# A minibinder for an AraC-type domain from Novosphingobium

A tryptophan on one of the target's strands marks this site, alongside a patch of aliphatic side chains and a stretch of backbone available for strand pairing. The target is an AraC-type arabinose-binding/dimerisation domain-containing protein from Novosphingobium, and the binder has 65 residues. All structures and binding outcomes here are computed, not measured.

Target sequence: MTRTAVCIYAEADGGSRLVNLAIPLTRKVIAEDGTAHWEGIAPASIWGIASGDPNHATDWHPCGMAGLSITLEGEWEIEATDGTRRRLGPGDVLVMLDTTGTGHRSWPGGESRCLTMGVGFGEGVEDQMRALLAETLAAR

Starting binder: MKKMTLNINGKEEELEIMKDPDNPGVYLADGDGFVLILQKGEKILRAFFPNKEDFIEFAKELAKQ

Here is the predicted structure of the unmutated complex.
């Protein structure tokens, strides 16, 4: 069981890239009423809610903290230094690992207000995500 | 498994309570769902949102605080 997220990450040369990351959902949870769902292993252990707001174009920058960006409202695009872009809308998950290098830039996808939730990775979670990324890239 | 009621946008929501001291945060769930784990004092509260719309509504309410 996996869920796909977009991942922005840094290359050793200082550039950035975008890739689909298949997040493992290895934990089955059964509620008291007998309903069940699958969820990921601890992808975020420390969080703050900050309105991140791509209402206007941003210039190249790395992310300040490895974590998740979850789009709550609106649509926007993120661009890596190789010129590839991904469009993100409500409920879409971006894994941000470009903590070094040139980073990414972004634009609003329309006239609507864009709102994102940022969730910082805690101890060990960033390393788990970077290991998953390495596995993903090696399988290409 | 214990449950608690939270008031979200004037609507009461029933949430599942678990003790999970190592993992506050936001988890991805199957489909377009999410799990939110909150810590309040010694309690760890777990909320399962089976769809993105319910999660987004809750997250927007949290952002106002």

Target residues are labelled as such, and all others belong to the binder. Each variant is made from the running best and compared with it.

## The pairing strand and its neighbours

The first variant has aspartate in place of Glu16, which grazes target Ala31 and Glu32, and isoleucine in place of Ala29, whose backbone hydrogen-bonds to target Arg3. If the binder takes on both, its engagement is predicted to be severely impaired. No reliable pose emerges, so contacts cannot explain the loss.

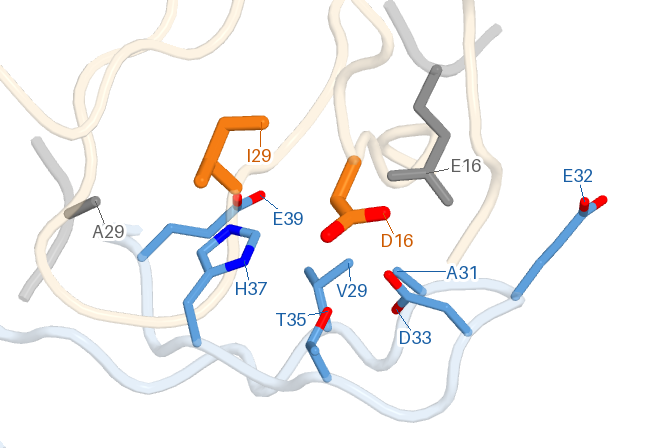
Isoleucine in place of Ala29 and aspartate in place of Glu16, laid onto the earlier pose, with old side chains gray, new ones orange and target residues, including Glu32 and His37, blue. Throughout, dashed lines are the polar contacts of just the one model drawn; a bond that most other predictions lack is treated as absent in the text.

Next come leucine in place of Pro24 and lysine in place of Gly25. Both old residues brush target Ala44, and the proline also target Trp47. Under these mutations, predicted binding is better, and both are carried forward. Leu24 rests against target Trp47, Met117 and Val119, and Lys25 against target Pro43, while Leu38 leaves the tryptophan. Added nonpolar burial may explain the gain, though neither mutation is tested alone.

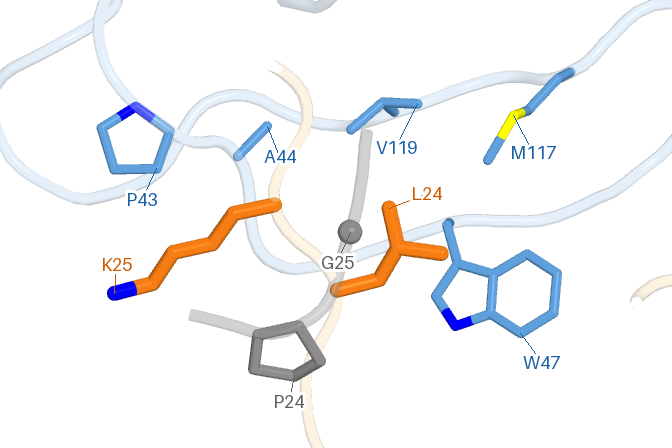
Leucine in place of Pro24 and lysine in place of Gly25 near target Pro43, Trp47 and Met117, with the old binder laid onto the new pose.

Another variant puts asparagine in place of Tyr27, which lies against target Ile41 and Pro43, and threonine in place of Lys52, which touches target Gly91 and hydrogen-bonds to the backbone of target Pro90. With these installed, modelled binding falls. Asn27 hydrogen-bonds to target Glu39 and Ala42, and Thr52 keeps only the glycine contact. The new bonds probably do not repay the lost ring packing and lysine bond.

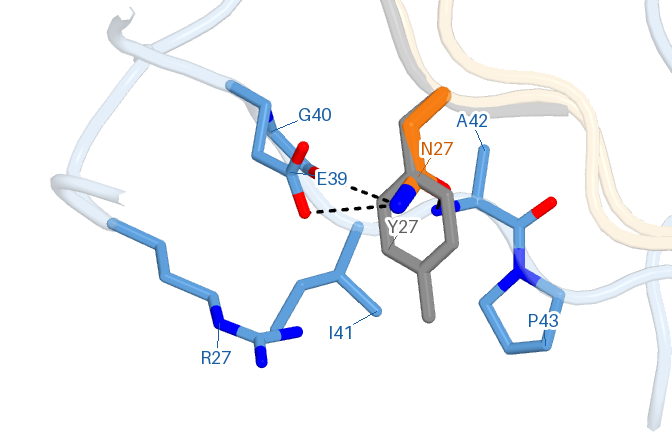
Asparagine in place of Tyr27 near target Glu39, Ile41 and Pro43.

Valine in place of Ala29 enlarges a residue that meets target Arg3 through its backbone. Computed against the running best, the outcome is about flat, and alanine stays. Valine keeps the bond and reaches target His37, apparently to little effect.

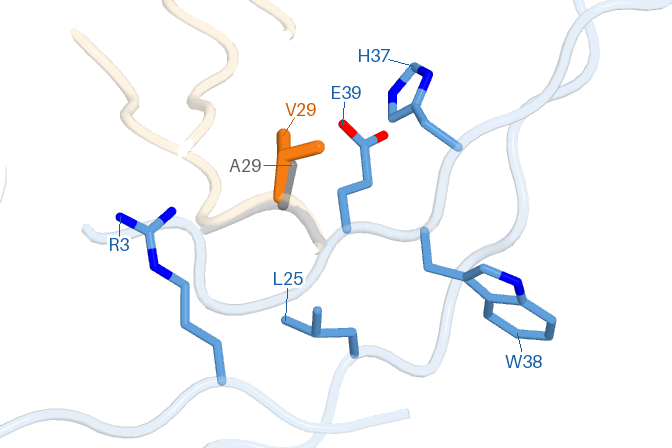
Valine in place of Ala29 near target Arg3 and His37.

## The helix and the sheet beside it

Serine in place of Ile56 alters a helix residue seated on target Leu72 and Pro90. Calculations indicate that this disfavors complex formation. Serine still touches the leucine and bonds to its backbone but loses the proline, suggesting that nonpolar bulk is worth more here than a hydrogen bond.

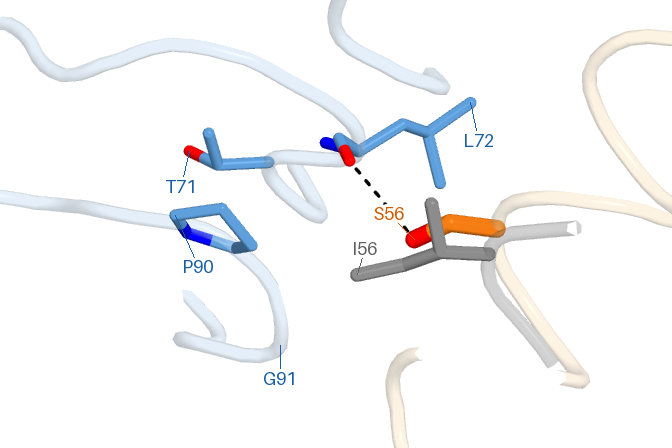
Serine in place of Ile56 near target Leu72 and Pro90.

Isoleucine in place of Tyr27, the partner of target Ile41 and Pro43, comes with aspartate in place of Arg46, which sits near the like-charged target Arg27. Per the model, the pair probably does little to affinity, and it is not kept. Ile27 touches target Glu39 and Pro43, Asp46 has no lasting contact, and Pro21 and Leu24 leave target Trp47. Reduced repulsion may offset lost packing.

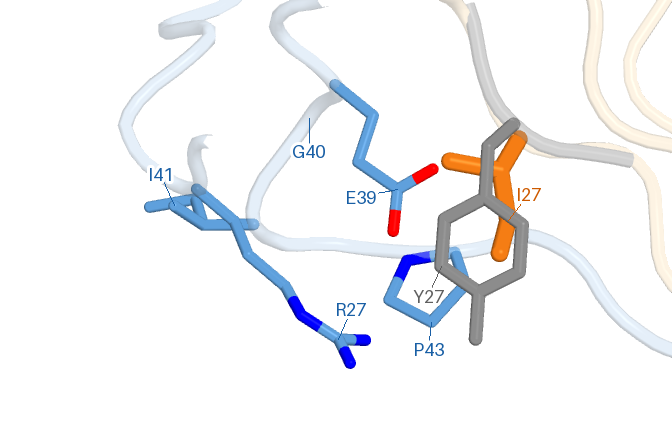
Isoleucine in place of Tyr27 near target Glu39, Ile41 and Pro43.

The next variant has leucine in place of Phe34, which nestles among target Arg3, Ile70 and Val93, and arginine in place of Lys52, the partner of target Pro90 and Gly91. If the binder adopts both, its engagement is expected to be greatly impaired. Leu34 reaches only target Ile70, and Arg52 touches the same loop as lysine without the hydrogen bond. Either the missing ring or the missing bond could be responsible.

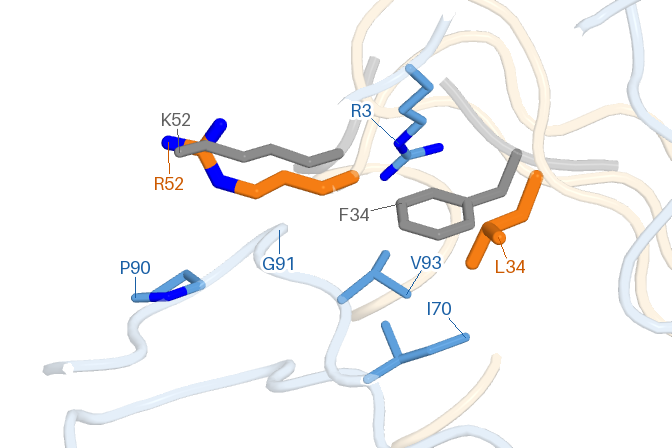
Leucine in place of Phe34 and arginine in place of Lys52 near target Ile70, Pro90 and Val93.

A broader variant combines methionine in place of Leu24, arginine in place of Phe34, isoleucine in place of Ala59 and proline in place of Ala63. The old residues' partners include target Trp47, Ile70, Leu72 and Ile49, respectively. Under these mutations, predicted binding is far worse. The model finds no dependable pose, and a charge in a nonpolar patch or a proline in the helix may be to blame.

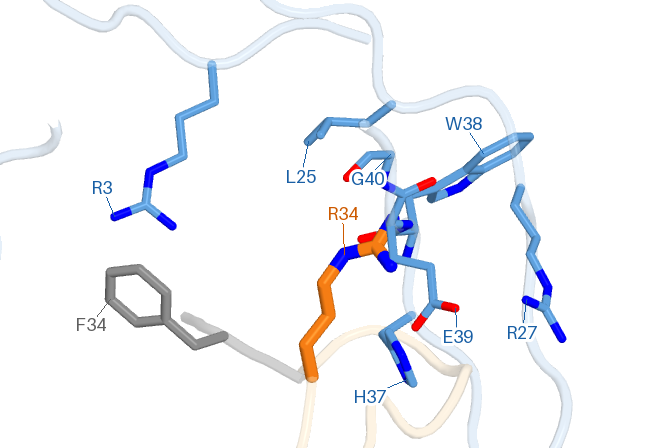
Arginine in place of Phe34, laid onto the earlier pose near target Arg3, Leu25 and Trp38.

Leucine in place of Asp54 changes a helix position with no stable target contact. With it in place, modelled binding rises, and this variant becomes the running best. Leu54 makes no stable contact either, so the interface does not explain the gain. Leucine's stronger preference for helices might steady the binder.

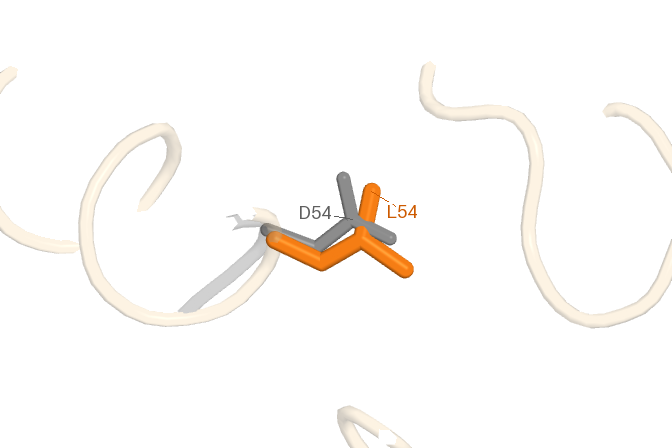
Leucine in place of Asp54, with no target residue close enough to draw.

Glutamine in place of Leu24, which covers target Trp47, Met117 and Val119, comes with alanine in place of Val35, methionine in place of Phe48 and leucine in place of Ala59. Those three old residues touch target Glu39, His37 and Leu72, respectively. Computed against the running best, the outcome is strongly negative for binding. Gln24 hydrogen-bonds to target Trp47 but leaves target Met117 and Val119, and Ala35 scarcely reaches its partner. These losses may outweigh the wider contacts of Met48 and Leu59.

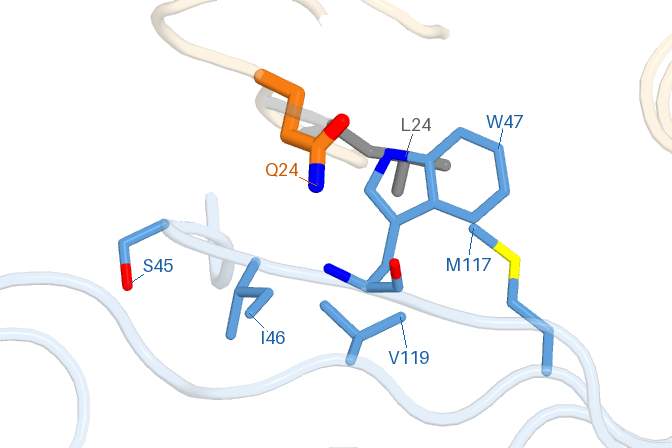
Glutamine in place of Leu24 near target Ile46, Trp47 and Met117.

## Along the pairing strand

Valine in place of Ala29, the backbone partner of target Arg3, returns with Leu54 now present. Calculations indicate that it is roughly neutral toward complex formation, and it is not kept. It again reaches target His37, and the backbones of Gly31 and Asp32 bond to target Arg3, with no clear benefit.

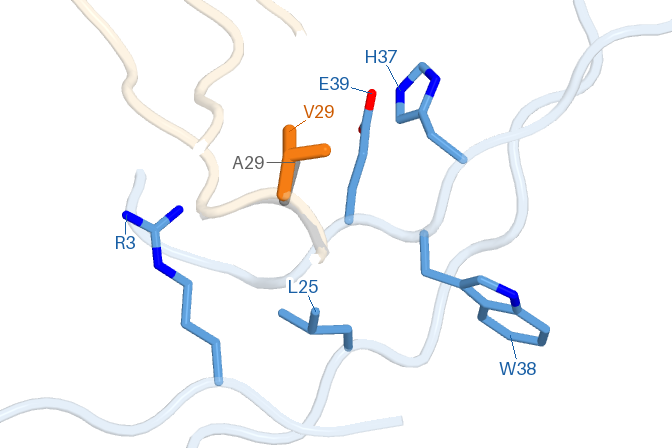
Valine in place of Ala29 near target Arg3, His37 and Trp38.

The same valine mutation then joins isoleucine in place of each of Met18, Pro21 and Asn23. Met18 has no lasting contact, Pro21 leans on target Trp47, and Asn23 skims it. Per the model, the set probably boosts affinity, and all four are carried forward. Binder Ile23 lies against target Trp47 and Met117 and bonds to the tryptophan through its backbone, while Ile21 only grazes that ring and Leu24 leaves target Val119. Since valine alone is neutral, the isoleucines likely contribute, but their effects cannot be separated.

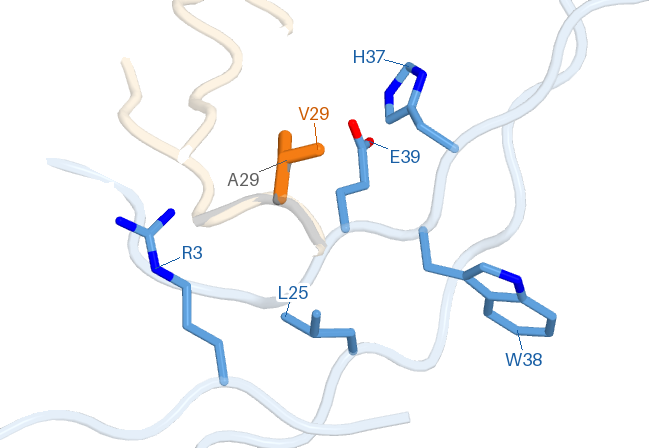
Valine in place of Ala29 near target Arg3, His37 and Glu39.

## The helix face, an outer loop and the central strands

Histidine in place of Ile56 changes the contact with target Leu72 and Pro90. If the binder takes it on, its engagement is predicted to be sharply impaired. His56 leaves the proline and hydrogen-bonds to target Glu73. Lys60 loses its salt bridge to that glutamate and its contact with target Leu115, and sits near the like-charged target Arg113. The new bond seems to displace better interactions.

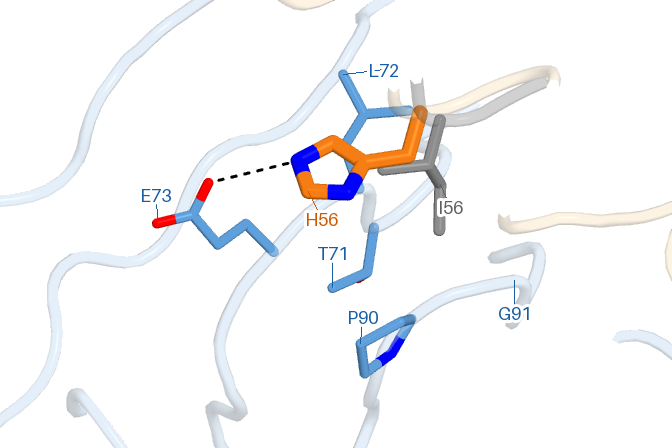
Histidine in place of Ile56 near target Leu72, Glu73 and Pro90.

Another variant has glutamine in place of Val29, tyrosine in place of Asp30, valine in place of Phe55 and leucine in place of Ile56. The old strand residues bond to target Arg3 and Trp38, and the helix pair covers target Ile70, Leu72, Pro90 and Met117. Under these mutations, computed binding is much worse. No trustworthy pose remains to show why.

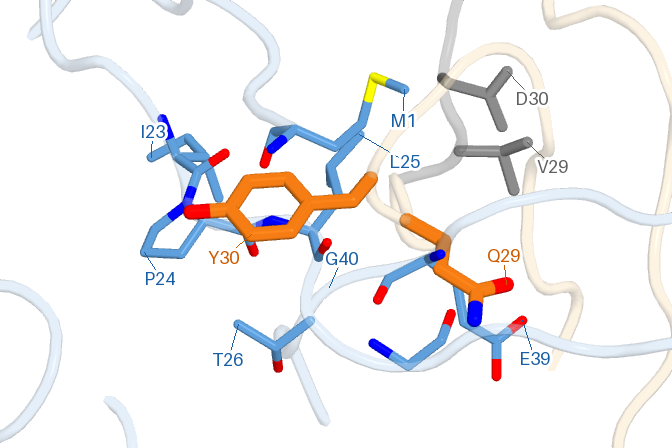
Tyrosine in place of Asp30 and glutamine in place of Val29, laid onto the earlier pose near target Met1, Leu25 and Glu39.

Arginine in place of Gly10 alters a loop that brushes target Ala31 and Glu32. With this mutation, predicted binding falls. Arginine finds no stable partner despite the nearby glutamate, and Gly31 loses its bond to target Arg3. The loop may need glycine's backbone freedom.

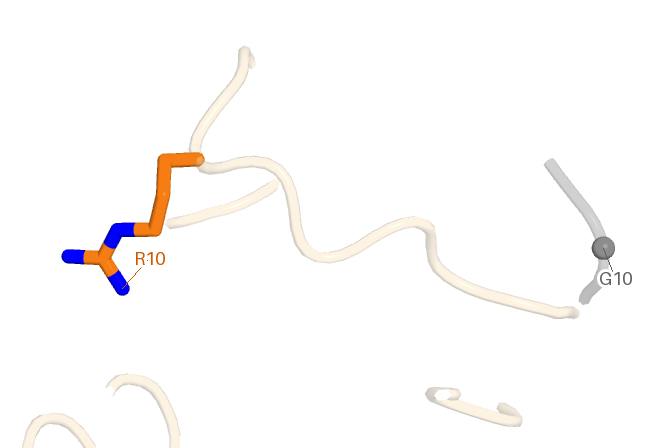
Arginine in place of Gly10, with the old binder laid onto the new pose and no target residue close enough to draw.

Next are phenylalanine in place of Asp22, leucine in place of Val26, isoleucine in place of Val29 and tyrosine in place of Ile56. The first three old residues hydrogen-bond to target Trp47, Ala42 and Arg3, respectively, and Ile56 rests on target Leu72 and Pro90. Computed against the running best, the result is heavily negative for binding. The bonds to target Trp47 and Ala42 vanish, and Leu26 shifts from target Val119 to target Ile70. Extra contacts at Ile29 and Tyr56 apparently cannot compensate.

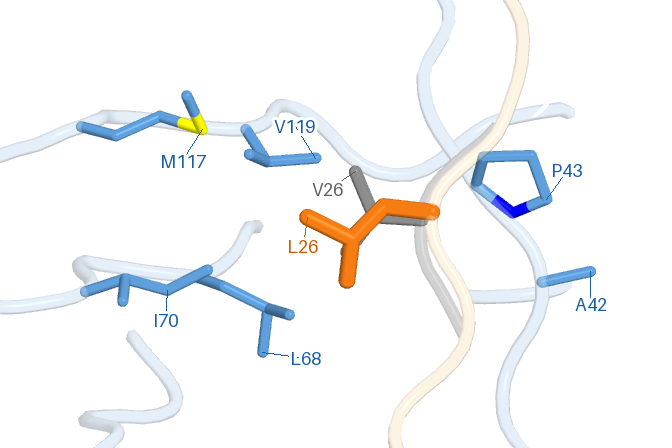
Leucine in place of Val26 near target Ala42, Ile70 and Val119.

Methionine in place of Leu24, which now skims target Ala44, comes with glycine in place of Val26, alanine in place of Arg46 and isoleucine in place of Phe55. Val26 pairs with target Ala42, Arg46 forms a salt bridge with target Glu39, and Phe55 covers target Ile70, Leu72 and Met117. Calculations indicate that the set strongly disfavors complex formation. The binder docks differently, and of the new residues only Ala46 holds a contact, pairing with the backbone of target Ala42. Removing several anchors together probably unseats it.

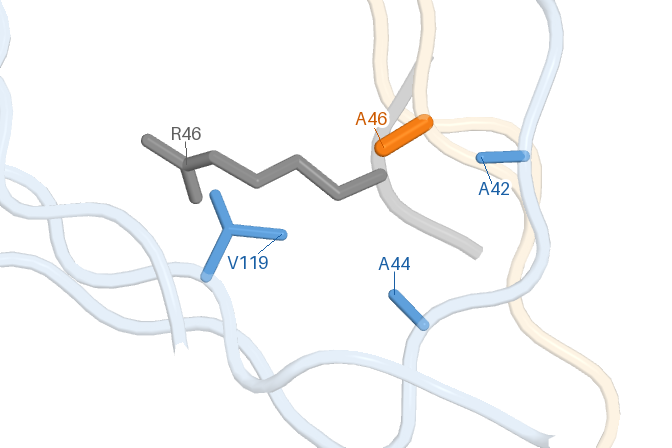
Alanine in place of Arg46 near target Ala42, Ala44 and Val119, with the old binder laid onto the new pose.

## The whole interface

The overall best design carries Ile18, Ile21, Ile23, Leu24, Lys25, Val29 and Leu54. It is predicted to bind far better than the starting binder, with a confidently modelled interface.

Final binder: MKKMTLNINGKEEELEIIKDIDILKVYLVDGDGFVLILQKGEKILRAFFPNKELFIEFAKELAKQ

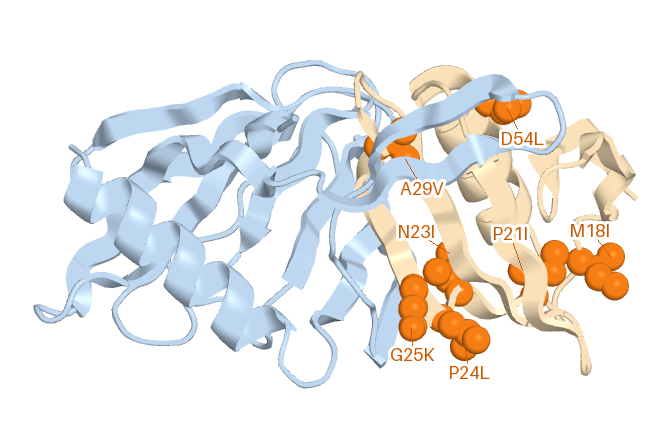
The final complex, with the target pale blue, the binder pale orange and side chains that differ from the start as orange spheres.

The predictions favor a strand whose Val26, Leu28 and Asp30 pair with the backbone of target Ala42, Gly40 and Trp38, preceded by nonpolar side chains around positions 23 and 24 to cover target Trp47 and Met117. Position 29 accepts alanine or valine. The best design keeps aromatic Phe34 and Phe55 over target Ile70, though both are changed only alongside other residues. On the helix, the predictions favor nonpolar Ile56, flanked by Lys52 bonding to target Pro90 and Lys60 bridging to target Glu73. Away from the main contacts, they prefer leucine to aspartate at 54 and glycine to arginine at 10. They argue against polar residues at 56, against disturbing the strand pairing, and against trading nonpolar packing for new hydrogen bonds.